The toxin RelE from Clostridia presents a mixed chemical problem: a greasy helical surface bordered by positive charges, with a strand edge beside it. A binder must cover the greasy part without leaving the charges unpaired. Every structure and outcome here is computed rather than measured, and whether any of these designs really binds is unknown.

Target sequence: MKAEEWTVKFLPEALNDLLKLDRSAQKRILAAVLKLKKDPIGYGKNLGNKLGLNLSKLYKITLLSGYRIVYSVEETEVLVCIIAVGKREKERVYKNAAKRIEEFRKKNHCRTK

The starting binder is a 69-residue, three-helix miniprotein.

Starting binder sequence: SEERRLMEALDRYHDMADRLKEARRRGASPAEIRRLKRLTVSGFEEVLRRLFGGSGAYQDVLREFERAI

This is the structural model for those sequences.
């Protein structure tokens, strides 16, 4: 199949993560998100069962500045949902993502209409 | 390029956000604050439009942004 352009959404918590960062970090993160629209599986790495957390359907991108973008890929909807943004300090970004994915799935916030 | 246009939109939004922050710091009138807030929200909407490709799927994100600032 030829490449498709993916729809991107942010969980509200992920938007708040982004807005707390300095301006240069916001620019770098949004540039990376733009790349995810073209190939979210190719640019990212699957998280698997990191730290005993079930992150098997989540992906990450690591930026040179040490920031992580954690996102889900919903292939049926051709949708990328940004779940968490932050530095890897004490695996906090991954723990935040695990908590948020439960809420995200229940509310269907990233469902395409 | 698509990235360049996104970065330019982001720069415009940051400029408006800085103006709003400075206006609040110096105690500008409520009318000026409302005007600068509207411009800041409009600037962020432009950023979202370039990310979402004009799908219109950003309304909830924009509403949350407006509440946050």
């Amino acid at each position: 199949m030829k490449a498709e352009e993916w729809t991107v959404k942010f969980l509200p918590e992920a938007l708040n993560d982004l807005l707390k960062l300095d301006r240069s970090a916001q620019k770098r993160i949004l540039a990376a998100v733009l790349k995810l629209k073209k190939d979210p599986i190719g640019y990212g790495k699957n998280l698997g069962n990191k730290l005993g957390l079930n992150l098997s359907k989540l992906y990450k991108i690591t930026l040179l500045s040490g920031y992580r973008i954690v996102y889900s890929v919903e292939e049926t909807e051709v949708l990328v949902c940004i779940i968490a943004v932050g530095k890897r300090e004490k695996e906090r970004v991954y723990k935040n993502a695990a908590k948020r994915i439960e809420e995200f799935r229940k509310k269907n916030h990233c469902r395409t209409k | 390029s698509e990235e360049r246009r996104l970065m330019e939109a982001l720069d415009r939004y940051h400029d408006m956000a800085d103006r709003l922050k400075e206006a609040r710091r110096r105690g500008a009138s409520p009318a000026e604050i409302r005007r600068l807030k509207r411009l800041t929200v409009s600037g962020f909407e432009e950023v979202l439009r370039r990310l979402f490709g004009g799908s219109g799927a950003y309304q909830d994100v924009l509403r949350e942004f407006e509440r946050a600032i």

On the target, L15, L19, L30, A31 and L34 supply most of the greasy surface, R23, K27, K37 and K38 the charge, and V8, K9 and F10 the strand edge. In the binder, helix 1 lays L6, M7 and L10 over the greasy surface, while D11 and D18 form salt bridges with K27 and R23. F44 in helix 2 and V61 in helix 3 meet L15, F65 meets L19, and F52, in the loop after helix 2, covers V8 and K9. This design is the first current lead.

## Step 1: E2Y + F52A + V61L

Together these substitutions are predicted to be damaging, and the current lead stays. E2, near the start of helix 1, rests on L34 and forms a salt bridge with K38, though it sits close to the like-charged E5. Y2 keeps L34 and reaches K37 without a salt bridge. A52 leaves only marginal contact with V8 and K9, while L61 holds L15 and adds N16. The smaller side chain at 52 may hurt most, but the step cannot separate the three.

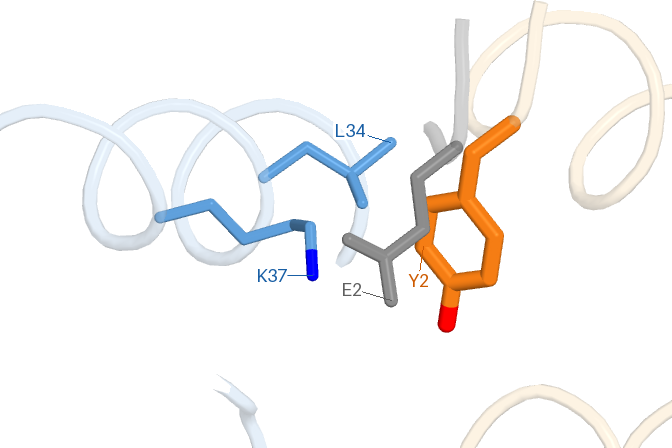
E2Y, with the old side chain in gray, the new one in orange and target residues L34 and K37 in blue. The close-ups each come from a single predicted structure, whose polar contacts are dashed; only those that persist from model to model count as bonds in the text.

## Step 2: H14W + V47I + A57Q

Predicted affinity is essentially unchanged, so the current lead stays. H14, midway along helix 1, touches R23 and K27, and hydrogen-bonds to R23 through its backbone and to Q26. W14 keeps the two contacts but neither hydrogen bond, and D11 loses its salt bridge with K27. I47 sits as lightly against L30 as V47 did, and Q57 only grazes K9. The contacts do not explain why these losses go unpunished.

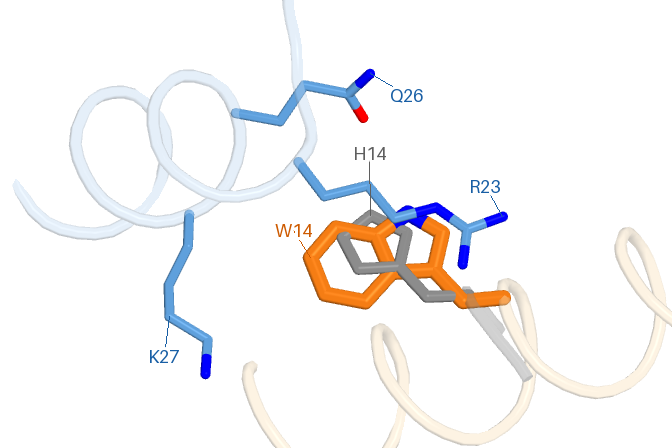
H14W beside target residues R23, Q26 and K27.

## Step 3: L6W + R50T

Predicted binding is far weaker, and the current lead stays. L6, in helix 1, nestles against L30 and L34; R50, in helix 2, makes slight contact with L34 and K37. With W6 and T50, the model finds no reliable placement, so there are no new contacts to compare. Tryptophan may be too large where leucine fitted, but the share of R50T is unknown.

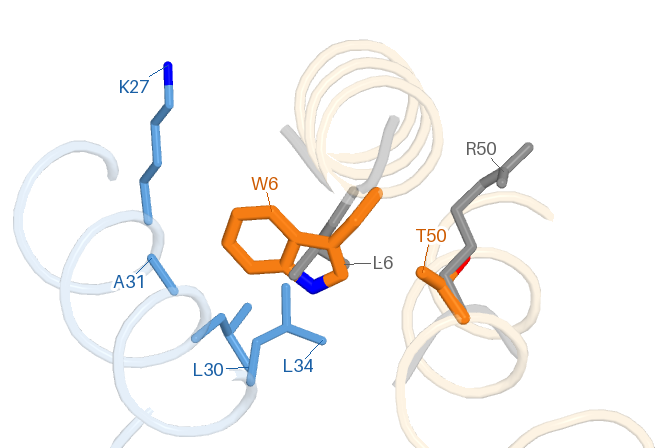
L6W and R50T beside target residues K27, L30, A31 and L34.

## Step 4: A57K

This substitution is predicted to be tolerated, with no real change in affinity, and the current lead stays. A57 lies in the loop before helix 3 and has no steady contact with the target. K57 has none either, which probably explains the flat result.

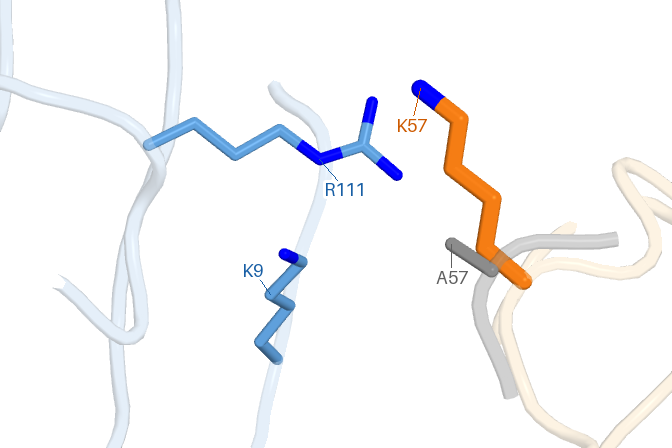
A57K beside target residues K9 and R111.

## Step 5: F65H

The predicted effect is neutral, and the current lead stays. F65, in helix 3, rests on L19; H65 has only a slight contact there, and nearby E64 loses P12. Histidine is smaller and more polar than phenylalanine, which fits the weaker hold on a leucine, but the contacts do not show why the loss costs nothing.

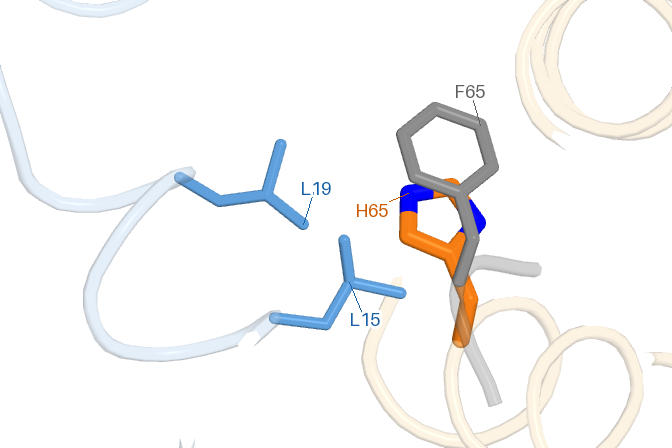
F65H beside target residues L15 and L19.

## Step 6: A57Q

Predicted binding is about as strong as before, and the current lead stays. Q57, like A57, makes no steady contact with the target. This isolates one substitution from step 2 and, with A57K, suggests that the side chain here sits too far from the target to matter much.

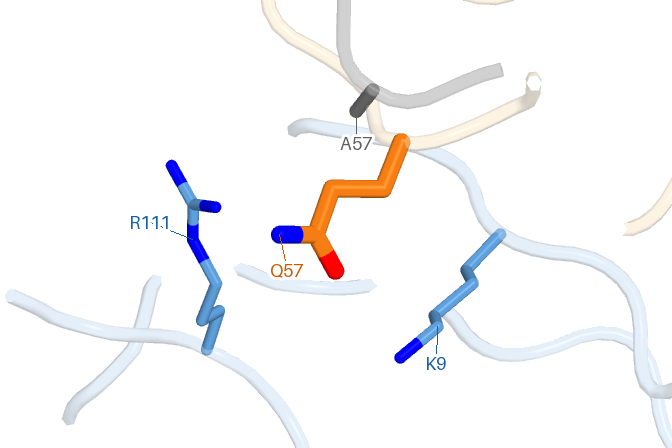
A57Q beside target residues K9 and R111.

## Step 7: D18M

Predicted affinity holds level, and the current lead stays. D18, in the second half of helix 1, forms a salt bridge with R23. M18 has no steady contact, but D11 and D15 both form salt bridges with R23 in the new model, while E64 loses P12. These neighbouring acids probably make up for the missing charge.

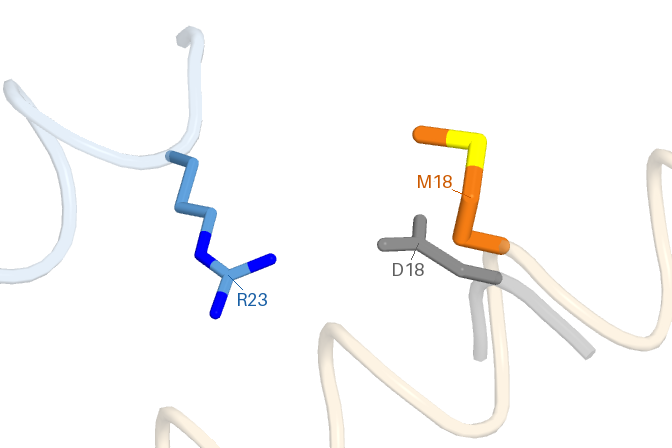
D18M beside target residue R23.

## Step 8: F52Y

The predicted effect is positive, and F52Y is carried forward as the new current lead. F52 lies over V8 and K9. Y52 keeps K9, gives up V8 and gains a side-chain hydrogen bond to the backbone of F10. As the only substitution, it owns the gain, and the new hydrogen bond is the likely reason.

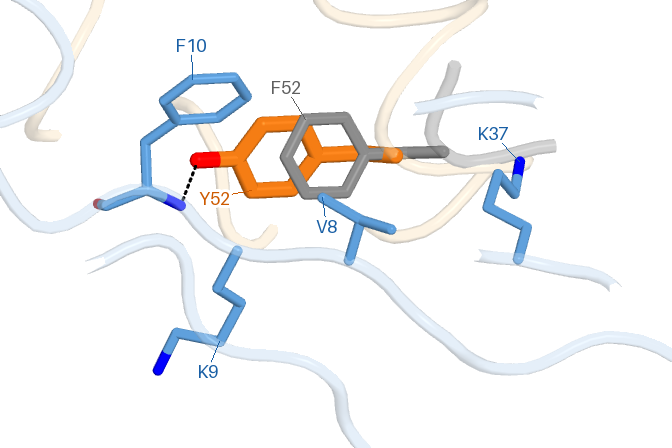
F52Y beside target residues V8, K9, F10 and K37.

## Step 9: Y13F + L51G

Predicted binding is weaker, and the current lead stays. Y13, in helix 1, has slight contact with L19 and Q26; F13 settles more firmly on L19. L51, in helix 2, covers L30 and V33 and hydrogen-bonds to K37 through its backbone. G51 covers neither, sharing only a backbone-to-backbone hydrogen bond with F10, and the whole pose differs. Lost greasy surface at 51 is a plausible cause, though the paired substitution blurs it.

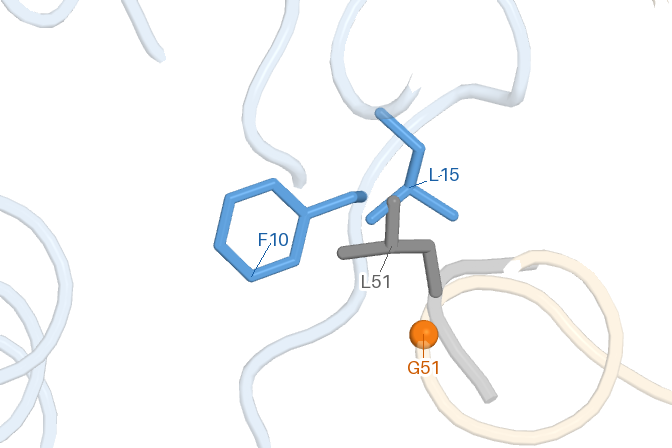
L51G beside target residues F10 and L15.

## Step 10: L10F + L51I + Y52F

Predicted affinity falls, and the current lead stays. In helix 1, the binder's L10 meets K27 and L30; its replacement, F10, also reaches R23 and Q26. I51 trades V33 for V8, keeping L30 and the backbone hydrogen bond to K37. F52 covers V8, K9 and the target's F10 but loses Y52's hydrogen bond. D11 and D15 gain salt bridges with R23. Most contacts grow, so they do not explain the decline; the lost hydrogen bond is only one candidate.

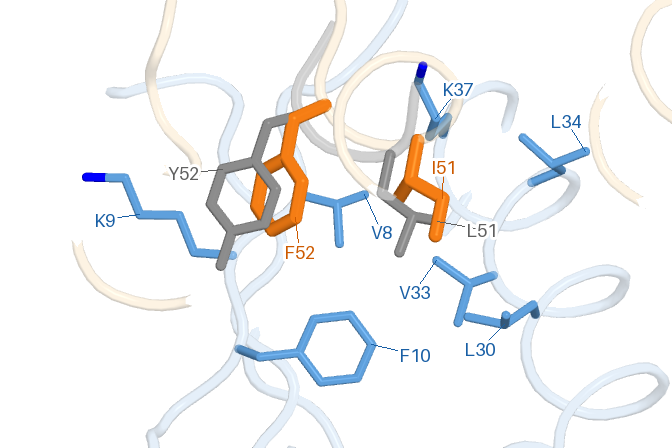
L51I and Y52F beside target residues V8, K9, F10, L30, V33, L34 and K37.

## Step 11: D18W + F44Y

The pair is predicted to be damaging, and the current lead stays. W18 loses D18's salt bridge with R23 and finds no steady contact, although D15 forms one with R23 instead. In helix 2, Y44 rests on L15 and L19 just as F44 did, and L51 gains F10. The lost charge at 18 may contribute, but the contacts do not settle which substitution is at fault.

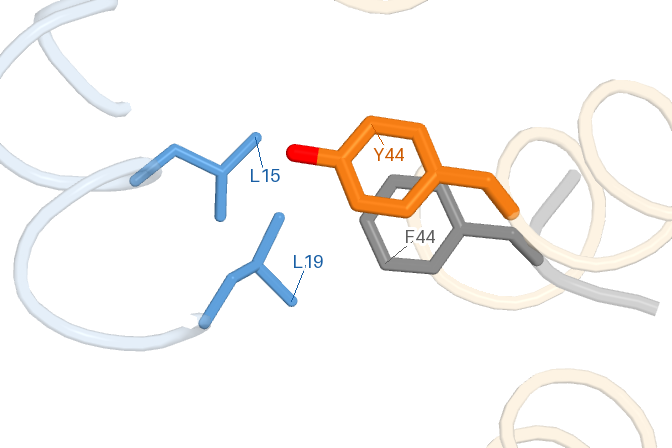
F44Y beside target residues L15 and L19.

## Step 12: D11W + H14W + Y52W

Predicted affinity falls sharply, and the current lead stays. D11, in helix 1, has a salt bridge with K27; W11 makes no steady contact. W14 retains R23 but loses H14's hydrogen bonds to R23 and Q26. W52 covers V8, K9 and F10 and swaps the hydrogen bond to F10's backbone for one to V8's. The lost charge pair at 11 is a plausible contributor, though nothing here isolates it.

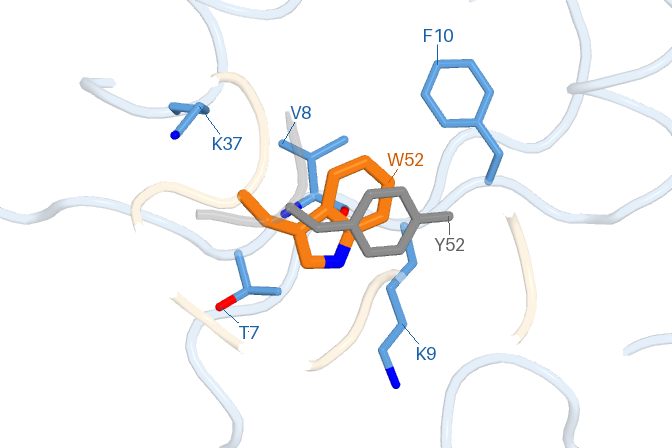
Y52W beside target residues T7, V8, K9, F10 and K37.

## Step 13: E2H + H14S

Predicted binding is much weaker, and the current lead stays. E2 rests on L34 despite the nearby E5, and H14 holds R23 and Q26. With H2 and S14 the model gives no dependable pose, so the new contacts cannot be read. Serine is far smaller than histidine and may leave the surface near R23 uncovered, but E2H could matter as much.

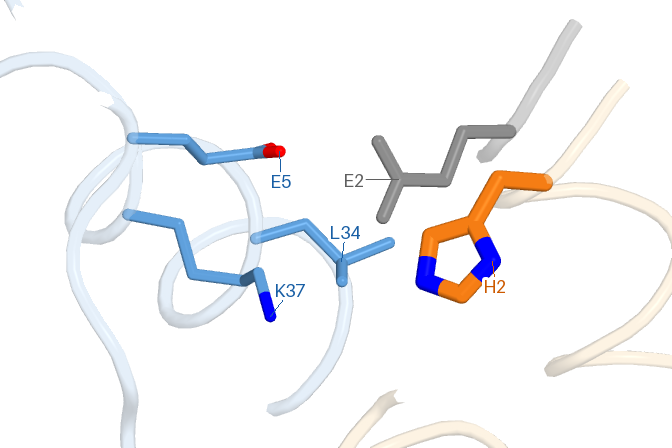
E2H beside target residues E5, L34 and K37.

## Step 14: H14F + Y52F + V61W

The combined predicted effect is positive, and all three substitutions enter the new current lead. F14 gives up H14's hydrogen bonds but covers R23 and K27. F52 loses Y52's hydrogen bond but covers V8, K9 and F10. In helix 3, V61 meets only L15, whereas W61 reaches P12, L15 and L19 and hydrogen-bonds to N16. Y58, in the loop before it, gains L15 and a side-chain hydrogen bond to F10's backbone. Larger aromatic surface probably outweighs the lost polar bonds, but no single substitution earns the credit.

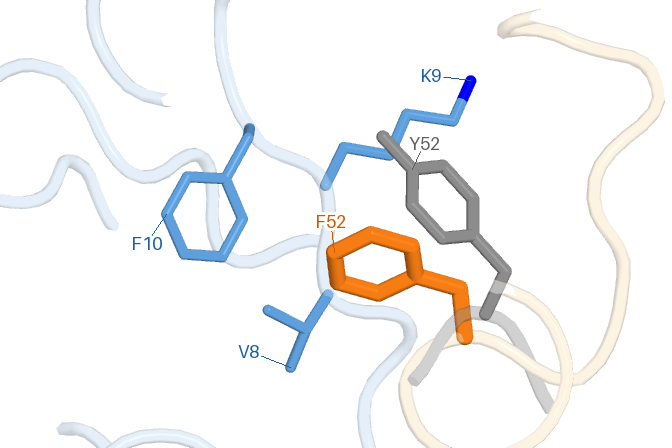
Y52F beside target residues V8, K9 and F10.

## Step 15: D18Q

This lone substitution is predicted to be strongly damaging, and the current lead stays. D18's salt bridge with R23 shrinks to a faint contact from Q18. L51 gains L30, but F44 loses L15, and Y58 loses both L15 and its hydrogen bond to F10's backbone. Glutamine is uncharged and cannot replace the salt bridge; unlike in step 7, no neighbouring acid is seen to take over.

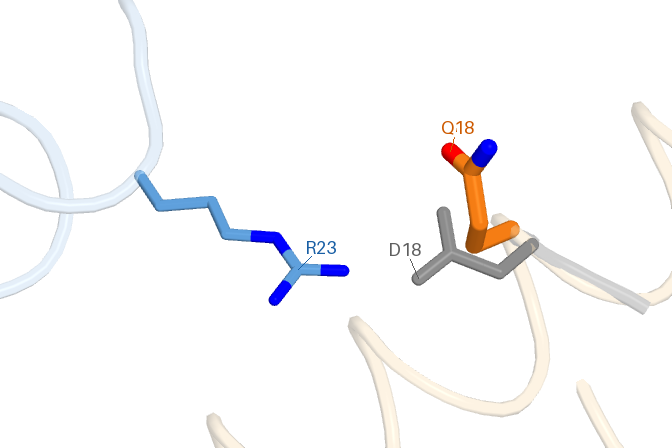
D18Q beside target residue R23.

## Step 16: L10M + L51F

Predicted binding is stronger, and both substitutions enter the new current lead. M10 keeps L30 but drops K27. F51 rests on L34 and retains the backbone hydrogen bond to K37, as L51 did. The wider change is at F52, which gains L30, V33 and L34 while losing K9; E3 loses L34. More greasy contact is the likely benefit, though the two substitutions are not separated.

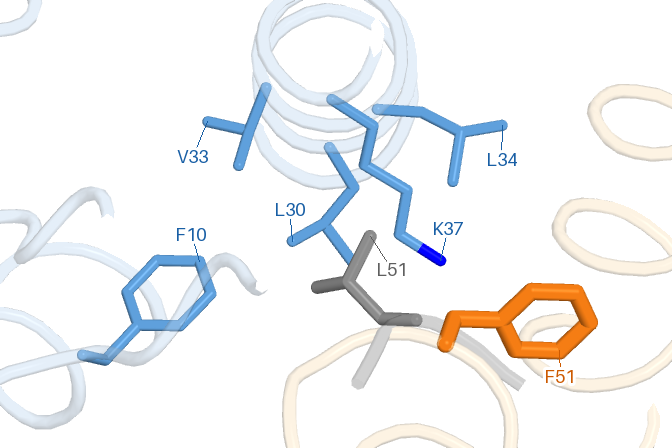
L51F beside target residues F10, L30, V33, L34 and K37.

## The final design

The last current lead is the best design overall, with predicted affinity far above that of the start. It differs by L10M, H14F, L51F and V61W; position 52 is phenylalanine again.

Final binder sequence: SEERRLMEAMDRYFDMADRLKEARRRGASPAEIRRLKRLTVSGFEEVLRRFFGGSGAYQDWLREFERAI

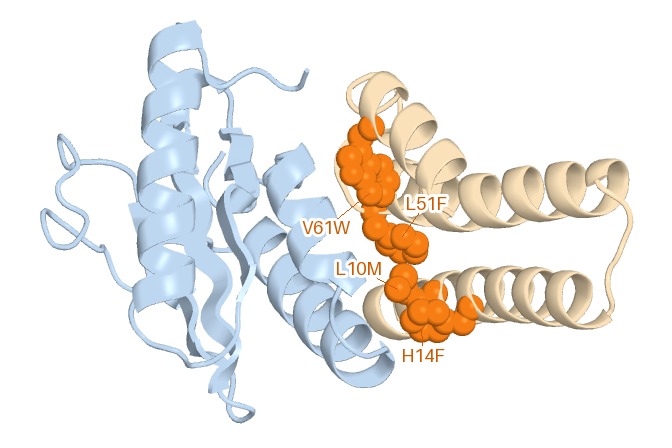
The whole final complex, with the target in pale blue, the binder in pale orange and the side chains that differ from the start as orange spheres.

## What this target wants from a binder

The predictions favor a greasy core with acids at its rim. The binder's L6, M10, F51 and F52 serve the target's L30 and L34 region, while F44, W61 and F65 serve L15 and L19. At 61, a large aromatic that also reaches N16 appears in a winning combination, leucine in a losing one. At 51, phenylalanine fares well alongside L10M, while glycine and isoleucine sit in weaker sets.

Position 52 favors an aromatic ring, but which one depends on its surroundings: tyrosine helps by itself early on, phenylalanine appears in both a losing and a winning set, and tryptophan and alanine only in losing ones. Position 14 accepts phenylalanine in a winning set; tryptophan gives mixed results, and serine appears in a sharp loss.

Near R23 and K27, acids look worth keeping. Replacing D18 with methionine costs nothing in the starting design, where D11 and D15 cover R23, but glutamine is costly in a later lead. D11 and E2 also look worth keeping, though their replacements always came with others.

The predictions advise against tryptophan at 6 and small side chains at 51 or 52, all suspicions rather than proofs, since other substitutions came with each. Position 57 offers little to gain, and F65 tolerates histidine, at least in the starting design.